Nanobody mutations against a DUF1349 domain-containing protein

The nanobody covers a surface of the DUF1349 domain-containing protein made of strands and adjoining loops, where acidic, aromatic and aliphatic side chains lie close together. All structures and effects on binding described here are computed predictions, not laboratory measurements.

Target sequence: MDWYNEPAEWSETDDRLTVAVEGDTDFWRHTLHDFVADDAHFYHRDVSGDFTATVKLTGDYAAQYDQAGLMVREDETTWVKCGVELLDGVQQAGAVITRDASDWSVLPLAEDPDSVWIQVERIGSAVEVSYSLDGEAFMLLRQGYLSDAETLRVGPMAAAPQGEGFEVVFENFSVT

Starting binder sequence: EVQLVESGGGLVQAGGSLRLSCVASGIDIDMLFPAWYRQPPGNERDWVATIYRKAAYYADSVKGRFTVSRDNAKNTLYLQMNSLEPEDTATYYCWDYYRQIWGQGTLVTVSS

Folding the sequences together gives this model.
Amino acid sequence: MDWYNEPAEWSETDDRLTVAVEGDTDFWRHTLHDFVADDAHFYHRDVSGDFTATVKLTGDYAAQYDQAGLMVREDETTWVKCGVELLDGVQQAGAVITRDASDWSVLPLAEDPDSVWIQVERIGSAVEVSYSLDGEAFMLLRQGYLSDAETLRVGPMAAAPQGEGFEVVFENFSVT
Amino acid sequence: EVQLVESGGGLVQAGGSLRLSCVASGIDIDMLFPAWYRQPPGNERDWVATIYRKAAYYADSVKGRFTVSRDNAKNTLYLQMNSLEPEDTATYYCWDYYRQIWGQGTLVTVSS
């Protein structure tokens, strides 16, 4: 596993990654206002063919747009980020699929969950994003076309576009 | 309730300047992802300017002439419009990206 935009402070044990997410970081391309950001944190490895990636997120989300989850990435213009994003004090299950330009979806989560499980599945050229509040029952959030590339980078992602940063814990990141 | 209220519009000669204000209420402006849009008479709303992180972004038609800024202490977004052209005649709106809410607008008329 390697970092794209390594955070200054992080630690890893066998099944737990703890990240101090840096402020003023984001992944976004063009949509509405034609800006590009590619300076948020991505901890990744190469995965060929179809896969399912899953992680449990526990984030101390504090500022608007604080976010953490998973990324599947071909290159700077072709990626999906998905996970939890804080909007108006409410955690959202969210996904951004980017193919030259970003396409954003969010869904408010009830009862301010302590932890959220995020799952992204690659099926051929498509990706499917699902979330769970209990780690067992997953609900589909988003399906979309991503890439024909045989090998993609996959792993934990976090960003703090407007805030000063926050802490997130990724538990049991797995790819099958 | 979150509200955005624009002011500062008016009649100005070509080559002149105006400064528009958008005051946020019910929320701190630093919780917004704000933008300026404009609607020329009989046309659709067009994007004008946005503040994203530490930078301002502009539509090509206003780049170099307009400046967007934010004053958190006054809970206000500004649009400084210089070197105004008749084509800048429009109702100018303040908008928040996430909430999809608009202000009531302020009319700018640029005469030749």
């Amino acid at each position: 596993m390697d970092w794209y935009n390594e955070p200054a402070e992080w630690s890893e044990t066998d099944d737990r990654l703890t990240v101090a997410v840096e402020g003023d970081t984001d992944f976004w391309r063009h949509t509405l206002h034609d800006f590009v950001a590619d300076d948020a944190h991505f901890y990744h490895r190469d995965v060929s063919g179809d896969f399912t990636a899953t992680v449990k997120l526990t984030g101390d989300y504090a500022a608007q747009y604080d976010q953490a989850g998973l990324m599947v990435r071909e290159d700077e213009t072709t990626w999906v980020k998905c996970g939890v994003e804080l909007l108006d004090g409410v955690q959202q299950a969210g996904a951004v699929i980017t193919r030259d330009a970003s396409d954003w979806s969010v869904l408010p989560l009830a009862e301010d969950p302590d932890s959220v499980w995020i799952q992204v599945e690659r099926i051929g050229s498509a990706v499917e994003v699902s979330y769970s509040l209990d780690g067992e029952a997953f609900m589909l959030l988003r399906q979309g076309y991503l890439s024909d590339a045989e090998t993609l980078r996959v792993g934990p992602m976090a960003a703090a576009p407007q805030g000063e940063g926050f802490e997130v814990v990724f538990e049991n990141f797995s790819v099958t | 309730e979150v509200q955005l209220v624009e002011s500062g519009g008016g009649l100005v000669q070509a080559g002149g300047s105006l400064r528009l204000s958008c005051v946020a209420s019910g929320i701190d402006i630093d919780m917004l992802f704000p933008a300026w849009y404009r609607q020329p008479p009989g046309n659709e709303r067009d994007w004008v300017a946005t503040i994203y992180r530490k930078a301002a972004y502009y539509a090509d038609s206003v780049k170099g002439r307009f400046t967007v800024s934010r004053d958190n202490a006054k809970n206000t977004l500004y649009l400084q419009m210089n070197s105004l052209e008749p084509e800048d005649t429009a109702t100018y709106y303040c908008w928040d990206y996430y909430r999809q809410i608009w202000g009531q607008g302020t009319l700018v008329t640029v005469s030749s």

Residues are numbered sequentially along each chain, not by an antibody scheme. Each mutant is made from and compared with the current lead, the best design so far.

1. With p.Tyr52Phe + p.Tyr98Met in place, the binder is predicted to bind far worse. In the starting design, CDR2 Tyr52 hydrogen-bonds to target Asp26 and rests against Phe35 and Ala37, while CDR3 Tyr98 lies on target Leu87 and Asp88 and hydrogen-bonds to Gln92. The mutant lacks both hydroxyls and the ring at 98, and it cannot be placed reliably on the target. Neither mutation can be blamed alone.

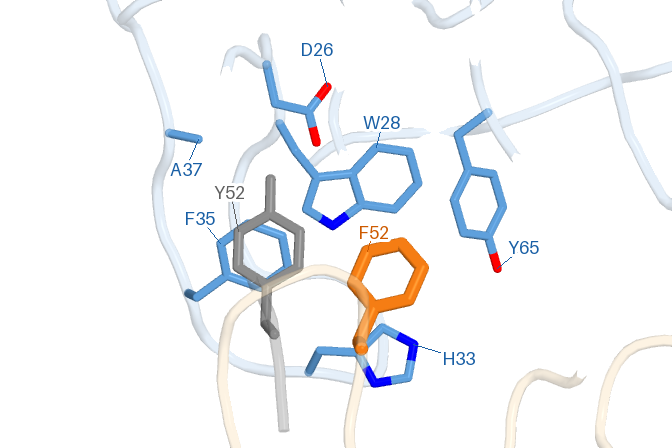
Close-up of p.Tyr52Phe near target Asp26, Phe35 and Ala37, with the old side chain gray, the new one orange and target residues blue. Only one of the repeated predictions is pictured each time, with dashes for its possible hydrogen bonds; the discussion ignores those that don't recur across predictions.

2. When p.Arg53Ser is introduced into the current lead, predicted binding declines. CDR2 Arg53 forms salt bridges with target Asp24 and Asp39, hydrogen-bonds to the Asp24 backbone and touches Thr25. Serine has neither the reach nor the charge for this acidic patch, which may explain why no dependable binding geometry emerges. The starting design stays.

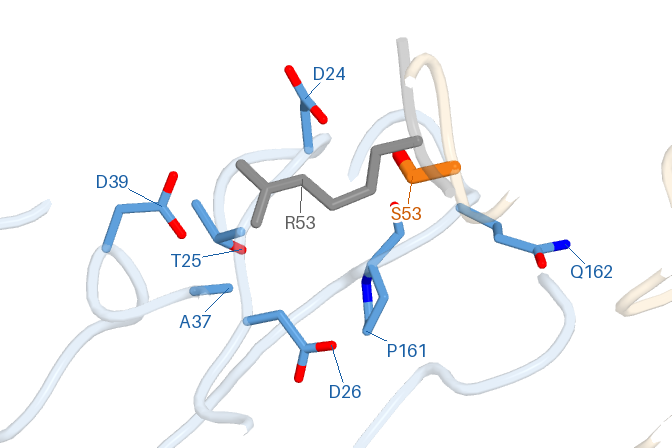
p.Arg53Ser laid onto the earlier design's pose, near target Asp24, Thr25 and Asp39.

3. p.Tyr52Gln + p.Tyr97Phe is expected to improve binding greatly. CDR3 Tyr97 contacts target Leu32 and Trp104; Phe97 keeps both and adds Trp28, His33 and Tyr65, suggesting that a ring without a hydroxyl suits this largely aromatic site. Gln52 only grazes the target around Asp26 and Phe35. Binder Phe33 gains packing and a backbone hydrogen bond with target His33, and framework Tyr37 moves its hydrogen bond from that histidine to the target Leu32 backbone. Binder Asp30 loses its backbone bond to target Gln162, and framework Trp47 leaves target His33. Credit belongs to the pair, which enters the current lead.

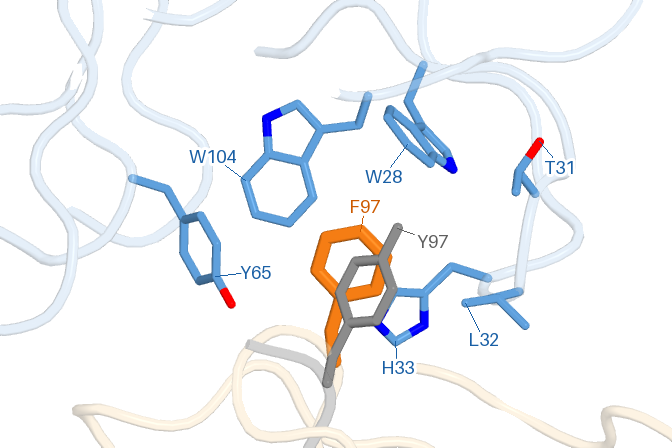
p.Tyr97Phe among target Trp28, Leu32, His33, Tyr65 and Trp104.

4. For p.Pro34Leu, the predicted call is sharply reduced binding. CDR1 Pro34 only brushes target His33, yet the leucine mutant has no reliable placement. Contacts do not explain this; proline's restricted backbone may help position the neighbouring binder residue 33. Pro34 stays.

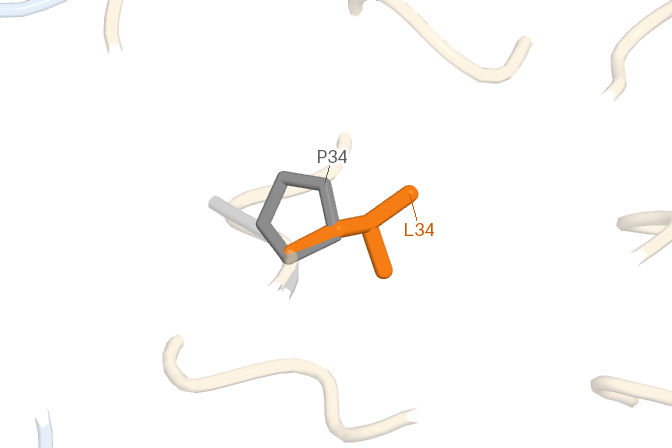
p.Pro34Leu laid onto the earlier design's pose, with no target residue close enough to draw.

5. Here p.Lys54Gln keeps modelled binding about steady. CDR2 Lys54 leans on target Asp24 in the current lead. In the mutant, binder Gln54 and Arg53 each gain a backbone hydrogen bond with that aspartate. The positive charge at 54 appears dispensable, but the mutation is not carried forward.

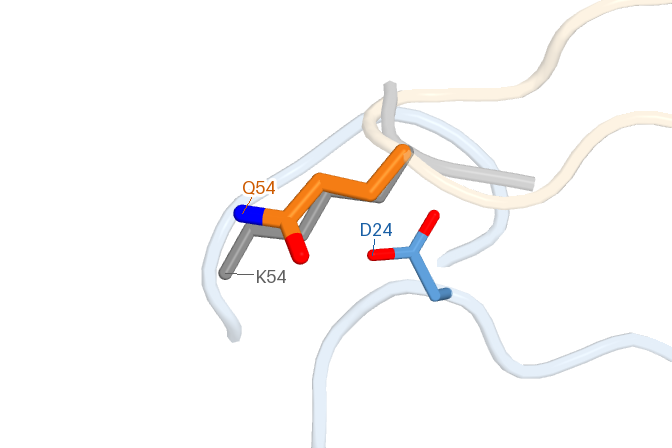
p.Lys54Gln beside target Asp24.

6. The predicted affinity for p.Ala35Asn + p.Trp95Met is severely compromised. CDR3 Trp95 lies against target Leu32 and His33, while CDR1 Ala35 scarcely reaches that histidine. The mutant yields no trustworthy complex. Losing the broad indole surface, or crowding a small position with a polar amide, could each be responsible. Both mutations are dropped.

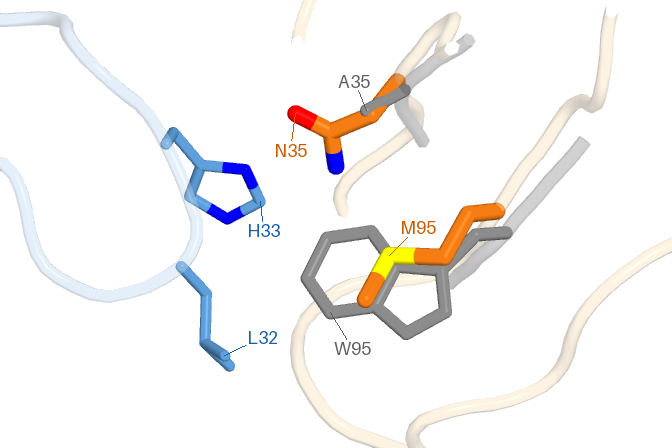
p.Ala35Asn + p.Trp95Met beside target Leu32 and His33.

7. With p.Lys54Arg in place, the binder is predicted to bind about the same. Arginine keeps lysine's contact with target Asp24 and adds a salt bridge to it, without evident benefit. Together with the glutamine result, this suggests a position that tolerates long polar side chains, charged or not. The current lead keeps Lys54.

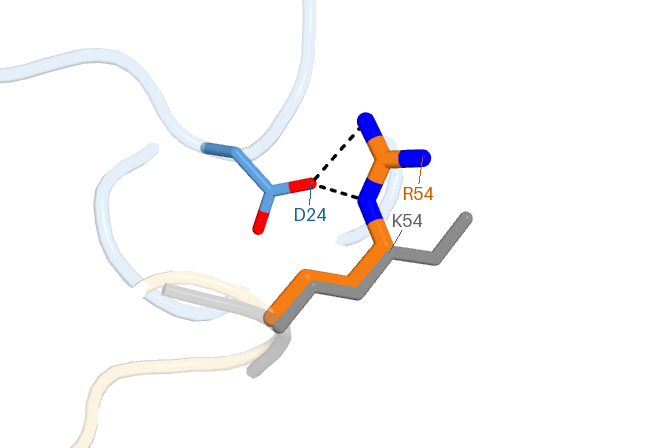
p.Lys54Arg beside target Asp24.

8. When p.Phe33Trp is introduced into the current lead, predicted binding improves. CDR1 Phe33 contacts target His33, Phe35, Tyr65 and Gln162. Tryptophan trades Gln162 for target Trp28 and preserves the rest, including the backbone hydrogen bond with His33. Framework Trp47 also regains contact with that histidine. The larger ring plausibly fills the aromatic site more completely, and Trp33 joins the current lead.

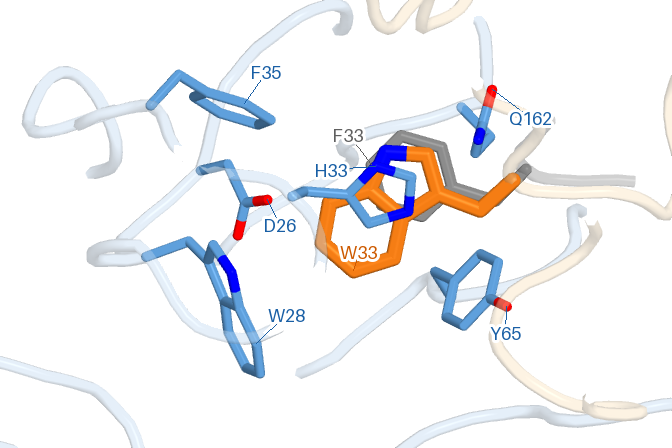
p.Phe33Trp among target Trp28, His33, Phe35, Tyr65 and Gln162.

9. p.Gln52Leu + p.Tyr57Ser is expected to impair binding severely. In the current lead, CDR2 Gln52 now hydrogen-bonds to target Asp26, and binder Tyr57 rests on target Phe35. A leucine side chain cannot make that bond, and serine offers little surface in place of a ring. The mutant finds no convincing position, though the two losses cannot be separated. Neither mutation is kept.

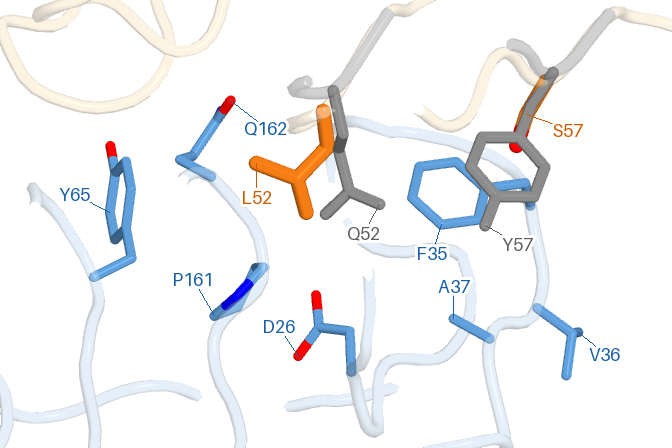
p.Gln52Leu + p.Tyr57Ser laid onto the earlier design's pose, near target Asp26, Phe35 and Ala37.

10. For p.Phe97Thr, the predicted call is greatly reduced binding. Binder Phe97 spans target Trp28, Leu32, His33 and Trp104. Threonine retains only His33, to which it hydrogen-bonds, while binder Trp33 loses its backbone bond with that residue. A new polar contact apparently cannot replace the ring's broad nonpolar coverage. Phe97 stays.

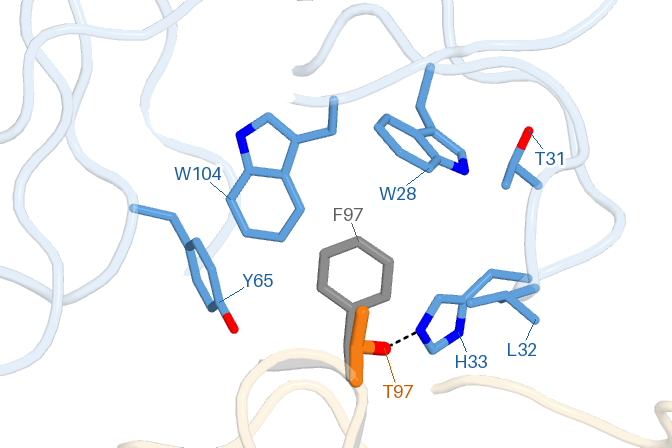
p.Phe97Thr among target Trp28, Leu32, His33 and Trp104.

11. Here p.Gln52Asn + p.Phe97Leu lowers modelled binding steeply. The mutant cannot be positioned with confidence, so only the old contacts offer clues. The shorter amide at 52 may fall short of target Asp26, and leucine at 97 may cover less of the site lined by target Trp28 and Trp104. Either could matter, and the current lead is unchanged.

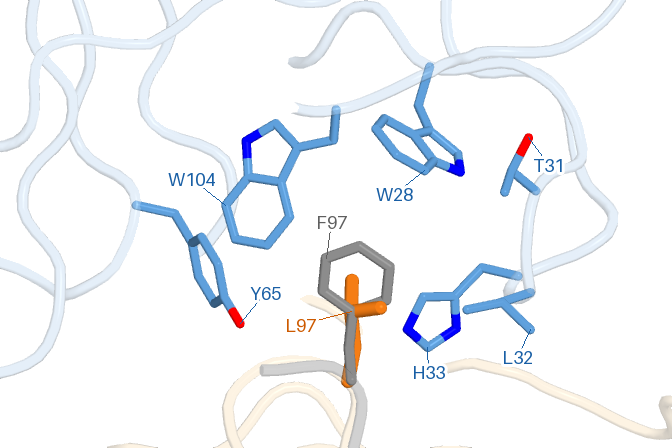
p.Phe97Leu laid onto the earlier design's pose, near target Trp28, Leu32, His33 and Trp104.

12. The predicted affinity for p.Trp33Tyr + p.Phe97Leu is heavily compromised. Binder Tyr33 keeps target Phe35 and Tyr65 but gives up Trp28 and His33, instead touching Pro161 and Gln162 and hydrogen-bonding to Asp26. Binder Leu97 keeps target His33 and Trp104 but loses Trp28 and Leu32. Backbone hydrogen bonds rearrange around target Asp24 and Gln162, and binder Gln52 loses its bond to target Asp26. Thinner coverage of the aromatic site is a likely shared cause. The pair is set aside.

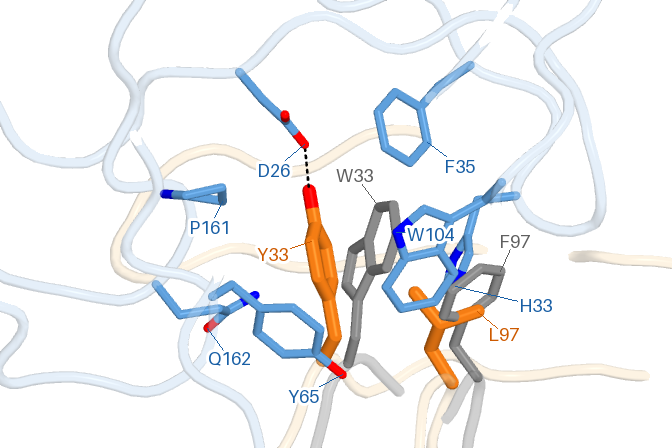
p.Trp33Tyr + p.Phe97Leu among target Asp26, His33, Phe35, Tyr65 and Trp104.

13. With p.Pro34Ala in place, the binder is predicted to bind far worse. Proline has only its glancing contact with target His33 to lose, yet again no reliable complex results. Since small alanine and bulky leucine fare alike, a role for proline in shaping CDR1 seems likelier than simple crowding. Pro34 is retained.

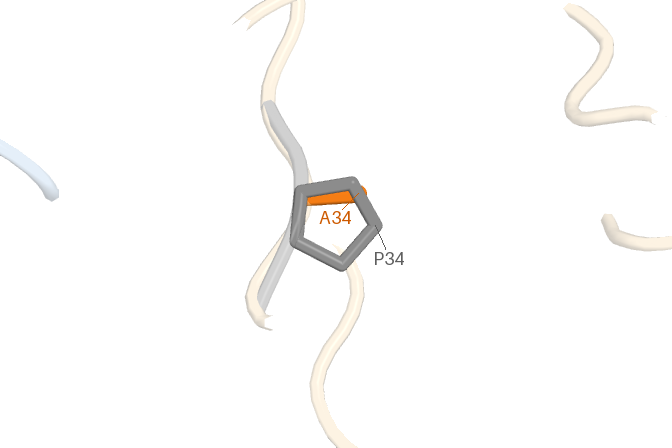
p.Pro34Ala laid onto the earlier design's pose, with no target residue near enough to show.

14. When p.Phe97Trp + p.Tyr98Gln is introduced into the current lead, predicted binding declines sharply. Binder Trp97 still meets target Leu32 and Trp104 but loses Trp28 and His33. At 98, tyrosine's packing against target Leu87, Asp88 and Trp104 gives way to hydrogen bonds with Gln64, Tyr65 and Asp88. Binder Arg53 also loses a backbone bond with target Gln162. The larger ring may fit poorly, or the polar contacts may not repay the lost packing. Neither mutation is adopted.

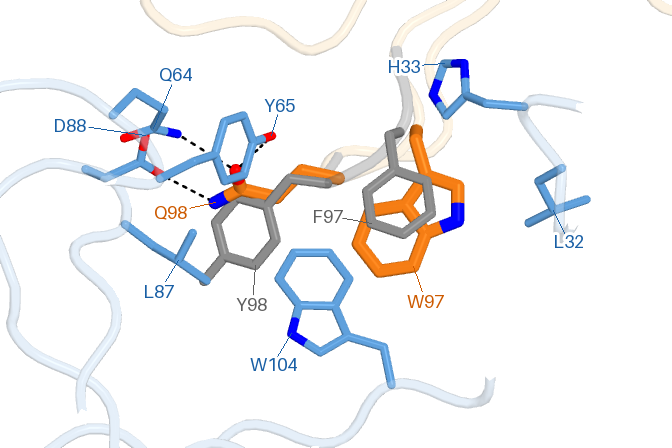
p.Phe97Trp + p.Tyr98Gln among target Leu32, Gln64, Tyr65, Asp88 and Trp104.

15. p.Ala55Lys is expected to improve binding. CDR2 Ala55 has no consistent contact with the target. Lysine lies along target Asp24, hydrogen-bonds to its backbone and forms a salt bridge with Asp39. Its length and positive charge appear to suit this acidic patch, putting an idle position to use. Lys55 joins the current lead.

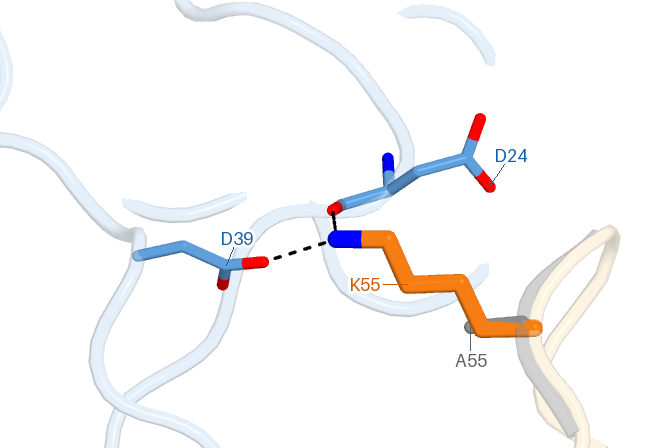
p.Ala55Lys beside target Asp24 and Asp39.

16. For p.Tyr98Asp, the predicted call is greatly reduced binding. Aspartate hydrogen-bonds to target Gln64 and Tyr65 but abandons tyrosine's packing against Leu87, Asp88 and Trp104. It also brings a negative charge close to target Asp88, and binder Lys54 loses contact with target Asp24. Lost ring contacts and charge repulsion probably both contribute. Tyr98 stays.

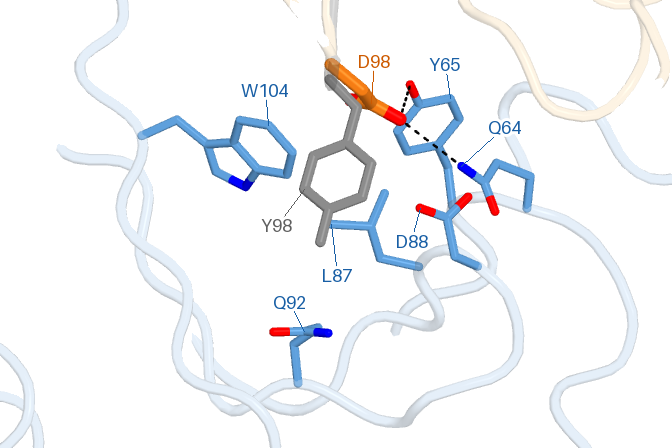
p.Tyr98Asp among target Gln64, Tyr65, Leu87, Asp88 and Trp104.

The best design overall is mutant 15, which carries p.Phe33Trp + p.Tyr52Gln + p.Ala55Lys + p.Tyr97Phe. It is predicted to bind far better than the starting design, and its interface is modelled with confidence.

Final binder sequence: EVQLVESGGGLVQAGGSLRLSCVASGIDIDMLWPAWYRQPPGNERDWVATIQRKKAYYADSVKGRFTVSRDNAKNTLYLQMNSLEPEDTATYYCWDFYRQIWGQGTLVTVSS

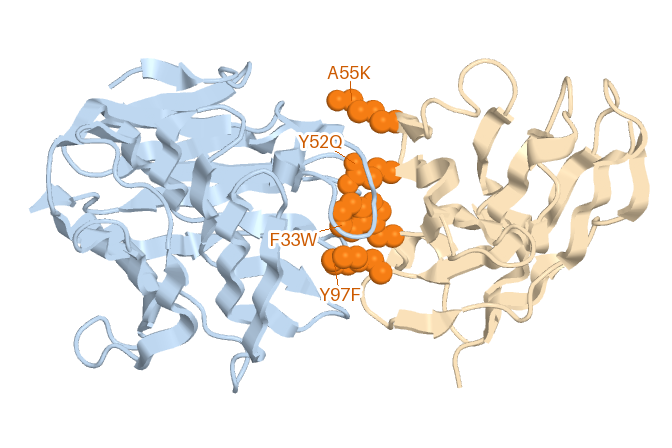
The whole final complex, with the target pale blue, the binder pale orange and the side chains that differ from the start as orange spheres.

Against this target, the predictions favor well-fitted aromatic rings around its Trp28, Leu32, His33, Phe35, Tyr65 and Trp104. Among the residues tried, tryptophan serves best at binder position 33 and phenylalanine at 97, with proline kept at 34 despite its slight contact. Binder Tyr37, Trp47, Thr50, Tyr57 and Trp95 complete the contacts with target residues 32 to 35, and binder Tyr98 extends the packing to target Leu87 and Asp88.

At the acidic parts of the site, the predictions favor positive or hydrogen-bonding side chains: binder Arg53 and Lys55 near target Asp24 and Asp39, and binder Gln52 at target Asp26, although that glutamine is never tested alone. Binder Arg99, never mutated, pairs with target Asp88, while binder position 54 accepts lysine, arginine or glutamine about equally.

The predictions disfavor replacing binder Pro34, shortening Arg53 to serine, placing a negative charge beside target Asp88, and exchanging the rings at binder 97 and 98 for smaller polar side chains, even ones that make new hydrogen bonds.